The target is the integrase DNA-binding domain-containing protein from Orbaceae.

Target sequence: MAIKTTPLTDTQIKSLKATNKDKKYFDGGGLFLLVKSTGVKLWRFKYKKTISNKEILLSFGKYPEISLKQIRTLRDEV

Starting nanobody, numbered sequentially along the chain: QVQLVESGGGLVQAGGSLRLSCAASGFTDDDYTMHWYRQAPGKEREWVAAIIIILDSIHYADSVKGRFTISRDNAKNTVYLQMNSLKPEDTAVYYCNVTKIDEDGDEYEYWGQGTQVTVSA

A model of the two together, with the target as the first chain:
């Protein structure tokens, strides 16, 4: 059994502040929030091609224009 | 150079239909996501729908699910938003938006100029 990343909350995301490095915060299922050093919060999704086993990084837009609830629905429908 | 061209907006009575188009050019691969957003005067911009191009995976906001449908024409690199059963609350400027990540991991965002949709009671 894998021990998984603790899911994000809206409170946690709102409190996240820029640092001197870009930082990833994972919500599970390949979904993560990237907090840029500029403070911009980007939704990103890791996708593996089944045949090649290559990882593709996809952009899903910005928090809060796409909410945590909306992005989770999108992730689950993928 | 990436370009997004929207069309298809107009005035329609409630219950009517419109089809919006977003023609995308300048992309060399399919690893981008196309979104539709809308913004009514005095309101925050609202996410409406998205297609993840490489996955051909289509997603809708709850407020439009069942009434709006995304389709695409691969030969023309054009994404359509078919809007049926339109309501006055659908009145807004509709924007096509593309997001993409380059080789260095940098986010690129592209916007069309928007197309007005007006639904009269």
């Amino acid at each position: 059994m894998a021990i998984k990343t603790t899911p994000l909350t809206d409170t946690q995301i709102k409190s996240l502040k820029a640092t001197n490095k870009d930082k990833k915060y994972f919500d599970g299922g390949g979904l993560f929030l990237l907090v840029k050093s500029t403070g911009v919060k980007l939704w990103r999704f890791k996708y593996k091609k089944t045949i090649s086993n290559k990882e593709i990084l996809l952009s899903f837009g910005k928090y809060p224009e796409i909410s945590l609830k909306q992005i989770r629905t999108l992730r689950d429908e993928v | 150079q990436v370009q997004l061209v929207e069309s298809g907006g107009g005035l329609v009575q409630a219950g009517g239909s419109l089809r919006l188009s977003c023609a995308a050019s300048g992309f060399t691969d399919d690893d981008y996501t196309m979104h539709w957003y809308r913004q009514a005067p005095g309101k925050e911009r609202e996410w409406v729908a998205a297609i993840i191009i490489i996955l051909d995976s289509i997603h809708y906001a709850d407020s439009v699910k069942g009434r709006f449908t995304i389709s695409r024409d691969n030969a023309k690199n054009t994404v359509y938003l078919q809007m049926n059963s339109l309501k006055p609350e659908d009145t807004a400027v509709y924007y096509c938006n593309v997001t993409k990540i380059d080789e260095d991991g940098d986010e690129y965002e592209y916007w069309g100029q928007g197309t007005q949709v007006t639904v009269s009671a």

All structures here are modelled, and every statement about binding is a prediction drawn from them rather than a measurement.

## Candidate 1: T33V

The binder mutation T33V, in CDR1, gives higher predicted affinity. Threonine makes a hydrogen bond to the backbone of target S59. Valine, similar in shape but nonpolar, gives up that bond and rests against target L58 and F60, which suggests that covering this hydrophobic patch is worth more. Binder T99 also trades its bond to the target S59 side chain for packing. This candidate becomes the reference, the design against which new mutations are judged.

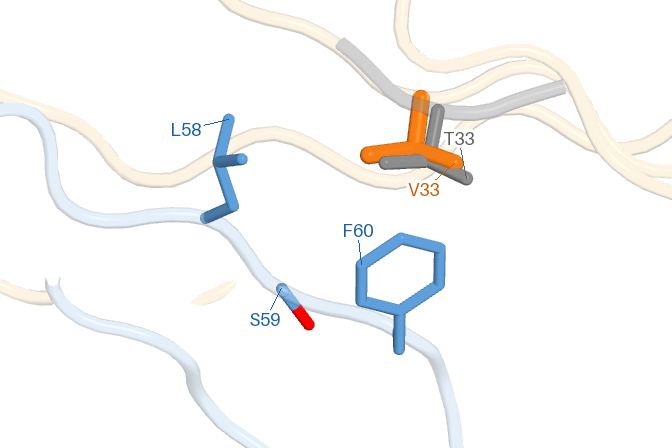
T33V beside target L58, S59 and F60, with the old side chain in gray, the new one in orange and target residues in blue. Throughout, dashed lines are the polar contacts of just the one model drawn; some don't hold up in repeat predictions, and the text doesn't count them.

## Candidate 2: I54V, I58P, K100M, E107D

Combining I54V and I58P in CDR2 with K100M and E107D in CDR3 leaves predicted affinity about the same. The smaller V54 draws back from target K49 and I56, while P58 and M100 only graze the target. D107 preserves the glutamate's contacts with target L42, R44 and S59. The mutations may each be neutral or may offset one another, and the set is not kept.

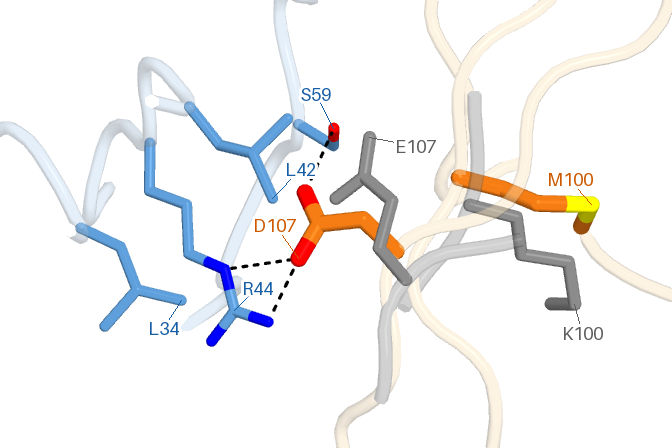
E107D and K100M, shown with target L34, L42, R44 and S59.

## Candidate 3: I58T

With I58T in CDR2, predicted affinity is essentially unchanged. The isoleucine has no lasting contact with the target, and threonine only brushes target E77, so the added hydroxyl appears to have little to work with. The reference stands.

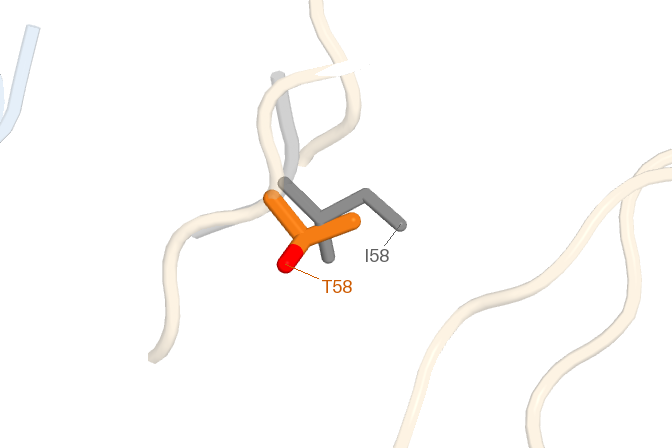
I58T, with no target residue close enough to be drawn.

## Candidate 4: H59M, T99P, G105D, D106Q

This candidate carries H59M in CDR2 and T99P, G105D and D106Q in CDR3, and its predicted affinity is lower. Methionine lies against target Q70, T73 and L74 but lacks the histidine's hydrogen bond to target E77. Proline, which cannot donate a hydrogen bond, loses the link to the backbone of target S59, and D105 loses the glycine's backbone bond to target R44. New CDR1 contacts, including a salt bridge from D31 to target K49, apparently do not compensate. The mutations are discarded.

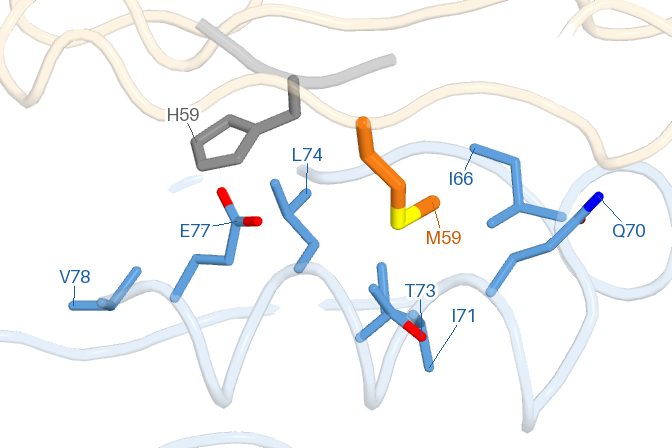
H59M among target Q70, T73, L74 and E77.

## Candidate 5: E107D

On its own, E107D in CDR3 makes predicted affinity higher. Aspartate is one methylene shorter than glutamate, yet it retains the salt bridge to target R44, the hydrogen bond to target S59 and the contact with target L42. It also fits more closely against that serine, and neighbouring binder D106 gains a salt bridge to target K36. The shorter acid probably seats the loop better, a benefit that the other mutations in candidate 2 may mask. The reference now contains T33V and E107D.

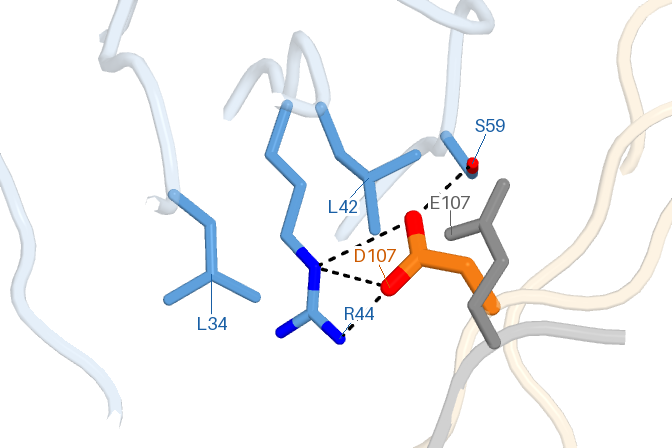
E107D next to target L34, L42, R44 and S59.

## Candidate 6: L55I, G105R, D107W, E109Q

When L55I in CDR2 joins G105R, D107W and E109Q in CDR3, predicted affinity is lower. I55 still meets target Y47, but CDR3 loses its salt bridges to target R44 and K62, along with hydrogen bonds from positions 105 and 107. Tryptophan offers packing against target L42, S59 and K62 instead. Removing acids and adding an arginine plausibly suits this positively charged surface poorly. None of the mutations is carried forward.

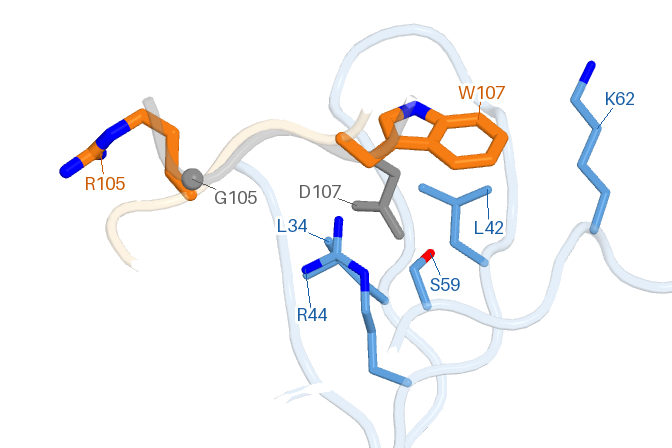
D107W and G105R near target L42, R44, S59 and K62.

## Candidate 7: I52S, H59F, D106L, E109D

The CDR2 mutations I52S and H59F, together with D106L and E109D in CDR3, give far lower predicted affinity. Serine keeps the contact with target F60 but no longer reaches target L58. Phenylalanine settles among target F60, Q70, I71 and L74 at the expense of the hydrogen bond to target E77. Salt bridges to target K36, K62, E65 and K69 also disappear. With losses so widespread, no single mutation can be blamed, and the reference is retained.

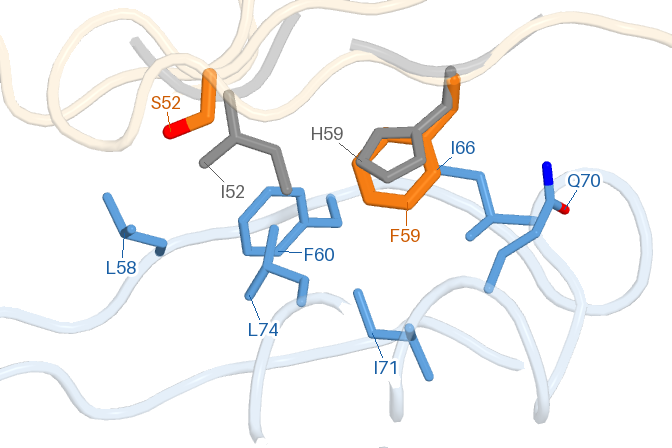
H59F and I52S with target L58, F60, Q70 and L74, the old binder laid onto the new pose.

## Candidate 8: D29N, D31E, I54V, E109S

Here D29N and D31E in CDR1 accompany I54V in CDR2 and E109S in CDR3, and predicted affinity is higher. Whereas D31 only skims target L58, the longer E31 forms a salt bridge with target K54 and leans on target I56. V54 also touches target I56 but releases target K49, and position 29 still has no stable contact. Binder H35 gains a hydrogen bond to the backbone of target F60, and binder T99 now packs against the same residue.

These gains may outweigh the loss of salt bridges from binder E109 and D62 to target K62 and K69, respectively, although the credit cannot be divided. All four mutations enter the reference.

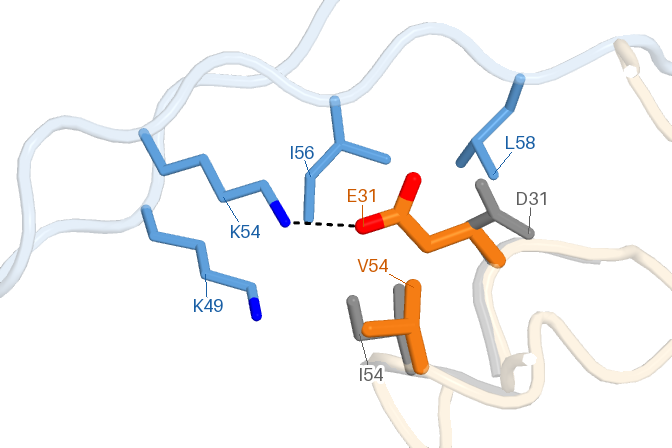
I54V and D31E alongside target K49, K54, I56 and L58.

## Candidate 9: Y108V

Y108V in CDR3 makes no appreciable difference to predicted affinity. Neither tyrosine nor valine engages the target consistently, and the loss of contact between binder I101 and target L58 carries no evident cost. The reference keeps Y108.

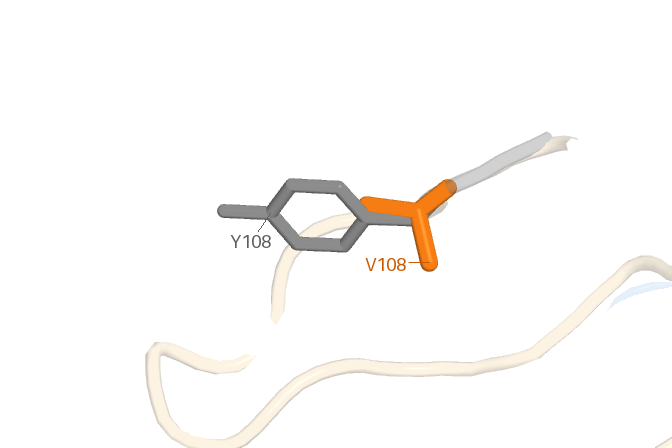
Y108V, with no target residue within drawing distance.

## Candidate 10: T99I

The single CDR3 mutation T99I results in lower predicted affinity. Threonine hydrogen-bonds to the backbone of target S59 and fits snugly against target S59 and F60. Isoleucine has no hydroxyl and makes only glancing contact there, while binder I52 and D107 also lose some packing. Salt bridges gained elsewhere do not restore the balance. Unlike the threonine replaced at position 33, this one seems to matter for its small size and polarity, and it stays.

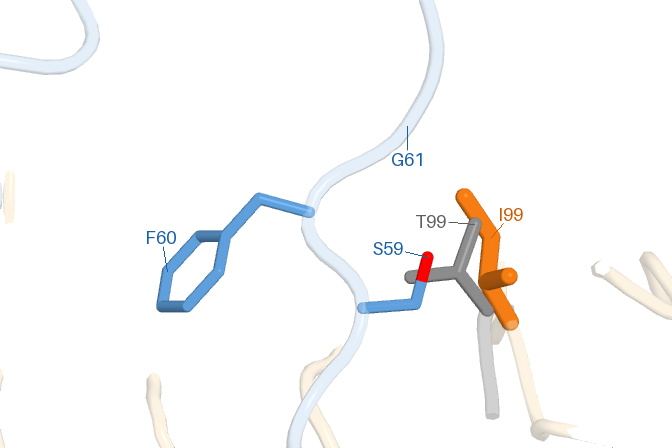
T99I facing target S59, F60 and G61.

## Candidate 11: I101L

After I101L in CDR3, predicted affinity remains level with the reference. Isoleucine spans target R44, L57, L58 and S59, whereas its isomer holds on to only L57 and S59. The position evidently tolerates some change in hydrophobic shape, though a restored salt bridge from binder D62 to target K69 could hide a small cost. The mutation is not adopted.

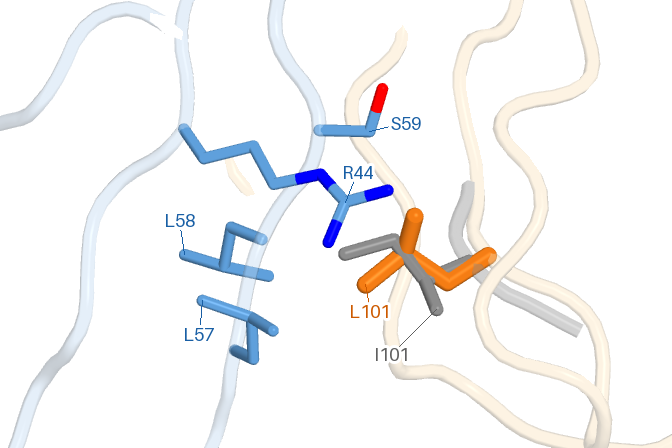
I101L against target R44, L57, L58 and S59.

## Candidate 12: I58P

Introducing I58P alone into CDR2 yields about the same predicted affinity. Both side chains sit at the very edge of contact with target E77. As with threonine in candidate 3, a marked change in chemistry matters little, probably because the position is peripheral. I58 remains in the reference.

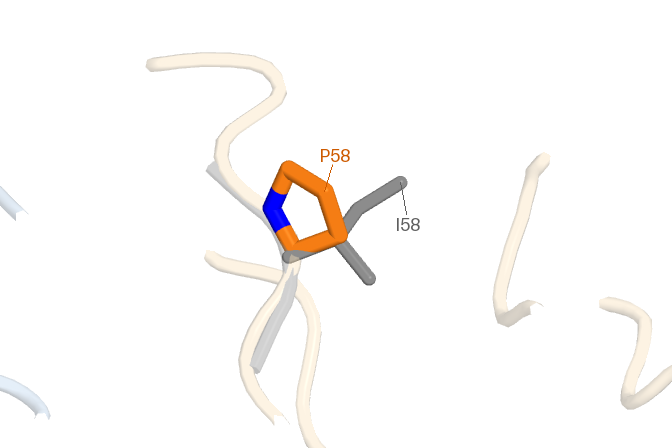
I58P, with no target residue near enough to appear.

## Candidate 13: D107E

D107E restores the original CDR3 glutamate, and predicted affinity is lower. The salt bridge to target R44 and the hydrogen bond to target S59 survive, but the close fit against that serine does not. Binder D106 loses its pairing with target K36, H35 its backbone bond to target F60, and T99 its packing there. This mirrors candidate 5 and supports the inference that the acid's length affects how its neighbours meet the target. Aspartate is retained.

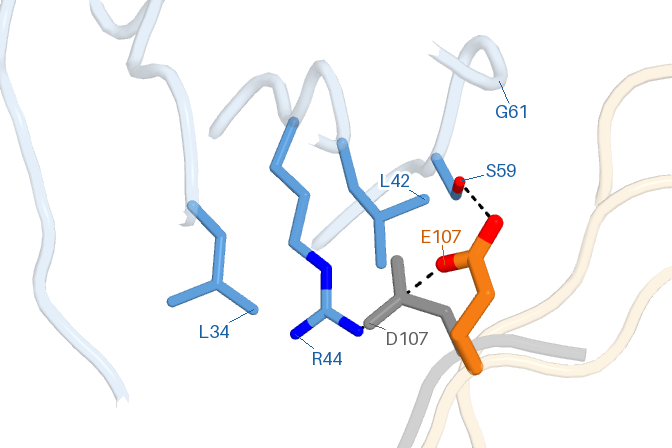
D107E with target L34, L42, R44, S59 and G61.

## Candidate 14: E31M, I52W, H59L, I101Y

With E31M in CDR1, I52W and H59L in CDR2, and I101Y in CDR3, predicted affinity is far lower. M31 cannot form the salt bridge to target K54, nor L59 the hydrogen bond to target E77. Both new aromatic residues lose contact with target L58. The binder also shifts on the target, pulling V33 away from target L58 and F60. The large rings may be hard to accommodate, but this combination does not isolate their effect. It is set aside.

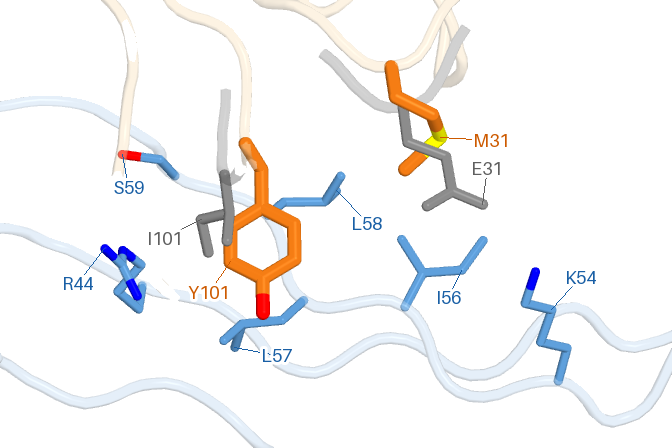
I101Y and E31M, shown with target R44, K54, I56, L57 and L58.

## Candidate 15: I52L, V54L, L55R, H59Y

Four CDR2 mutations, I52L, V54L, L55R and H59Y, together lead to lower predicted affinity. The first three preserve their contacts and extend to target L74, K49 and V78, respectively. Tyrosine, however, hydrogen-bonds to target Q70 in place of E77, and binder K65 loses its salt bridge to that same glutamate. Broader packing apparently fails to make up for releasing target E77, and the reference is unchanged.

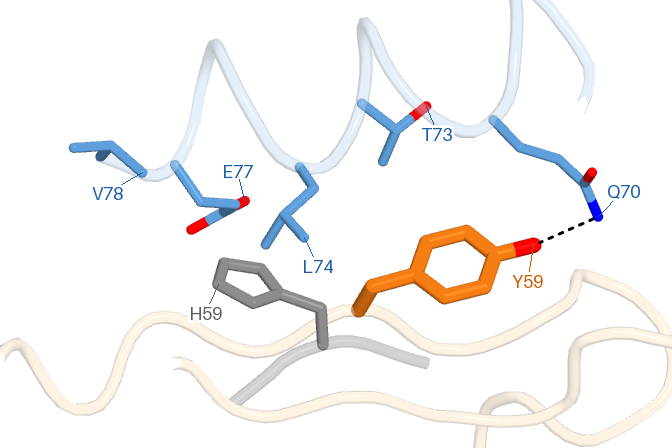
H59Y beside target Q70, T73, L74, E77 and V78.

## Candidate 16: V54I

The CDR2 reversion V54I leaves predicted affinity much as it is. Either side chain rests on target I56, and the extra carbon adds no contact. I54V is therefore unlikely to account for the gain in candidate 8 by itself. Valine stays.

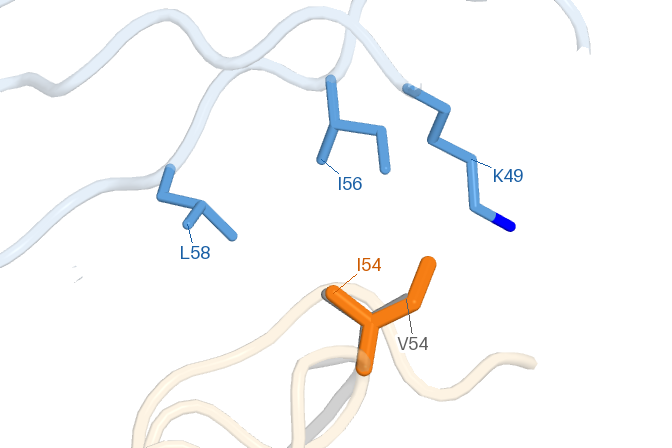
V54I near target K49, I56 and L58.

## Candidate 17: Y32K, H35Y, T99Q, K100Q

Pairing Y32K and H35Y in CDR1 with T99Q and K100Q in CDR3 produces much lower predicted affinity. Positions 32 and 100 remain marginal to the interface. Y35 keeps the histidine's contacts with target F60 and reaches target I66 and L74, but Q99 loses the bond to the backbone of target S59. Framework residues Y37 and R45 also let go of target E65. Larger side chains at 35 and 99 may disturb the surrounding fit, and the set is dropped.

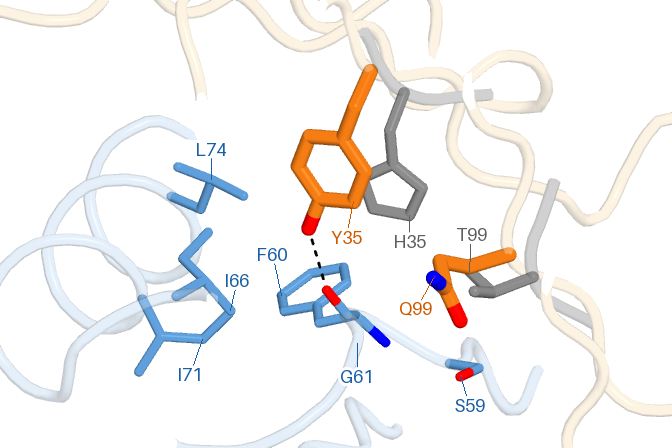
H35Y and T99Q among target S59, F60, G61, I66 and L74.

## Candidate 18: Y32I, H59K, T99L, I101A

For Y32I in CDR1, H59K in CDR2, and T99L and I101A in CDR3, predicted affinity is far lower. I32 stays at the margin, K59 forms a salt bridge with target E77, and A101 touches the same residues as isoleucine, though with less surface to offer. L99 loses the bond to the backbone of target S59, as every replacement for this threonine does. Binder V33 and I52 also come away from target L58. These losses plausibly contribute to the decline, and the reference holds.

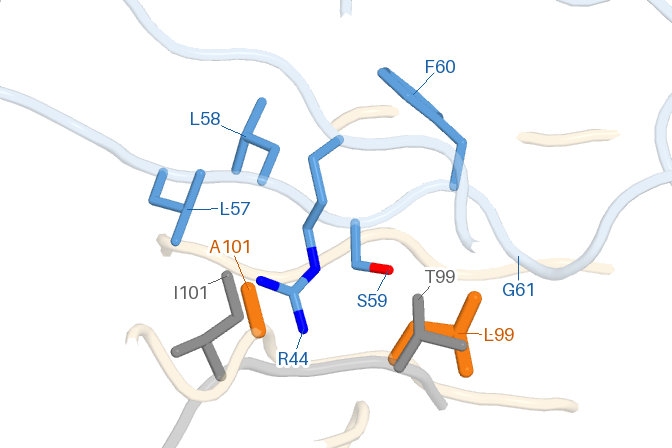
I101A and T99L opposite target R44 and the stretch from L57 to G61.

## Candidate 19: E31R

The charge reversal E31R in CDR1 has little effect on predicted affinity. Arginine gives up the salt bridge to target K54 but still lies along target I56, while binder V33 loses contact with target L58. The salt bridge thus appears dispensable, and a long side chain may matter more here than its charge. The mutation is not kept.

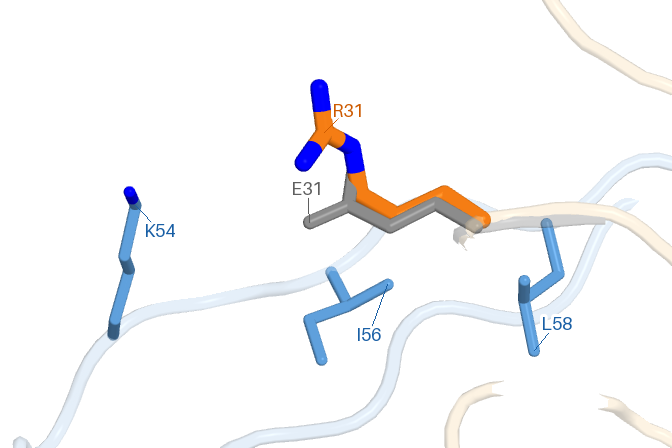
E31R next to target K54, I56 and L58.

## The final design

The best design is candidate 8, which differs from the start by D29N, D31E, T33V, I54V, E107D and E109S. Its predicted affinity is far higher than that of the starting nanobody, and its interface is modelled with confidence.

Final sequence: QVQLVESGGGLVQAGGSLRLSCAASGFTNDEYVMHWYRQAPGKEREWVAAIIIVLDSIHYADSVKGRFTISRDNAKNTVYLQMNSLKPEDTAVYYCNVTKIDEDGDDYSYWGQGTQVTVSA

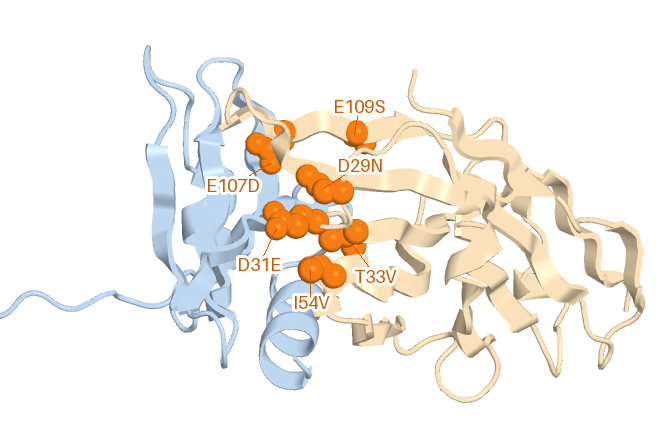
The whole final complex, with the target in pale blue, the binder in pale orange and side chains that differ from the start as orange spheres.

## What this target wants from a binder

The predictions favor a close fit along the target strand from I56 to F60. Moderately sized aliphatic side chains at binder positions 33, 52, 54 and 101 cover it, with valine at 33 supported by an isolated gain. H35 and the small, polar T99 supply hydrogen bonds to the strand's backbone.

Facing target R44 and K36, the predictions favor an acidic CDR3 containing G105, D106 and D107, with aspartate preferred to glutamate at 107. Elsewhere, binder H59 and K65 hold target E77, Y37 and R45 hold target E65, W47 covers target I66 and Q70, and L55 meets target Y47. Every candidate that replaces H59 has lower predicted affinity, although none changes it alone.

Binder positions 31, 54, 58 and 108 tolerate the single mutations tried, as 101 tolerates leucine. The predictions argue most directly against putting isoleucine at 99 or lengthening the acid at 107. On the weaker evidence of combined mutations, they also discourage bulky aromatics at 35, 52 and 101, and removal of the negative charges at 106 and 107.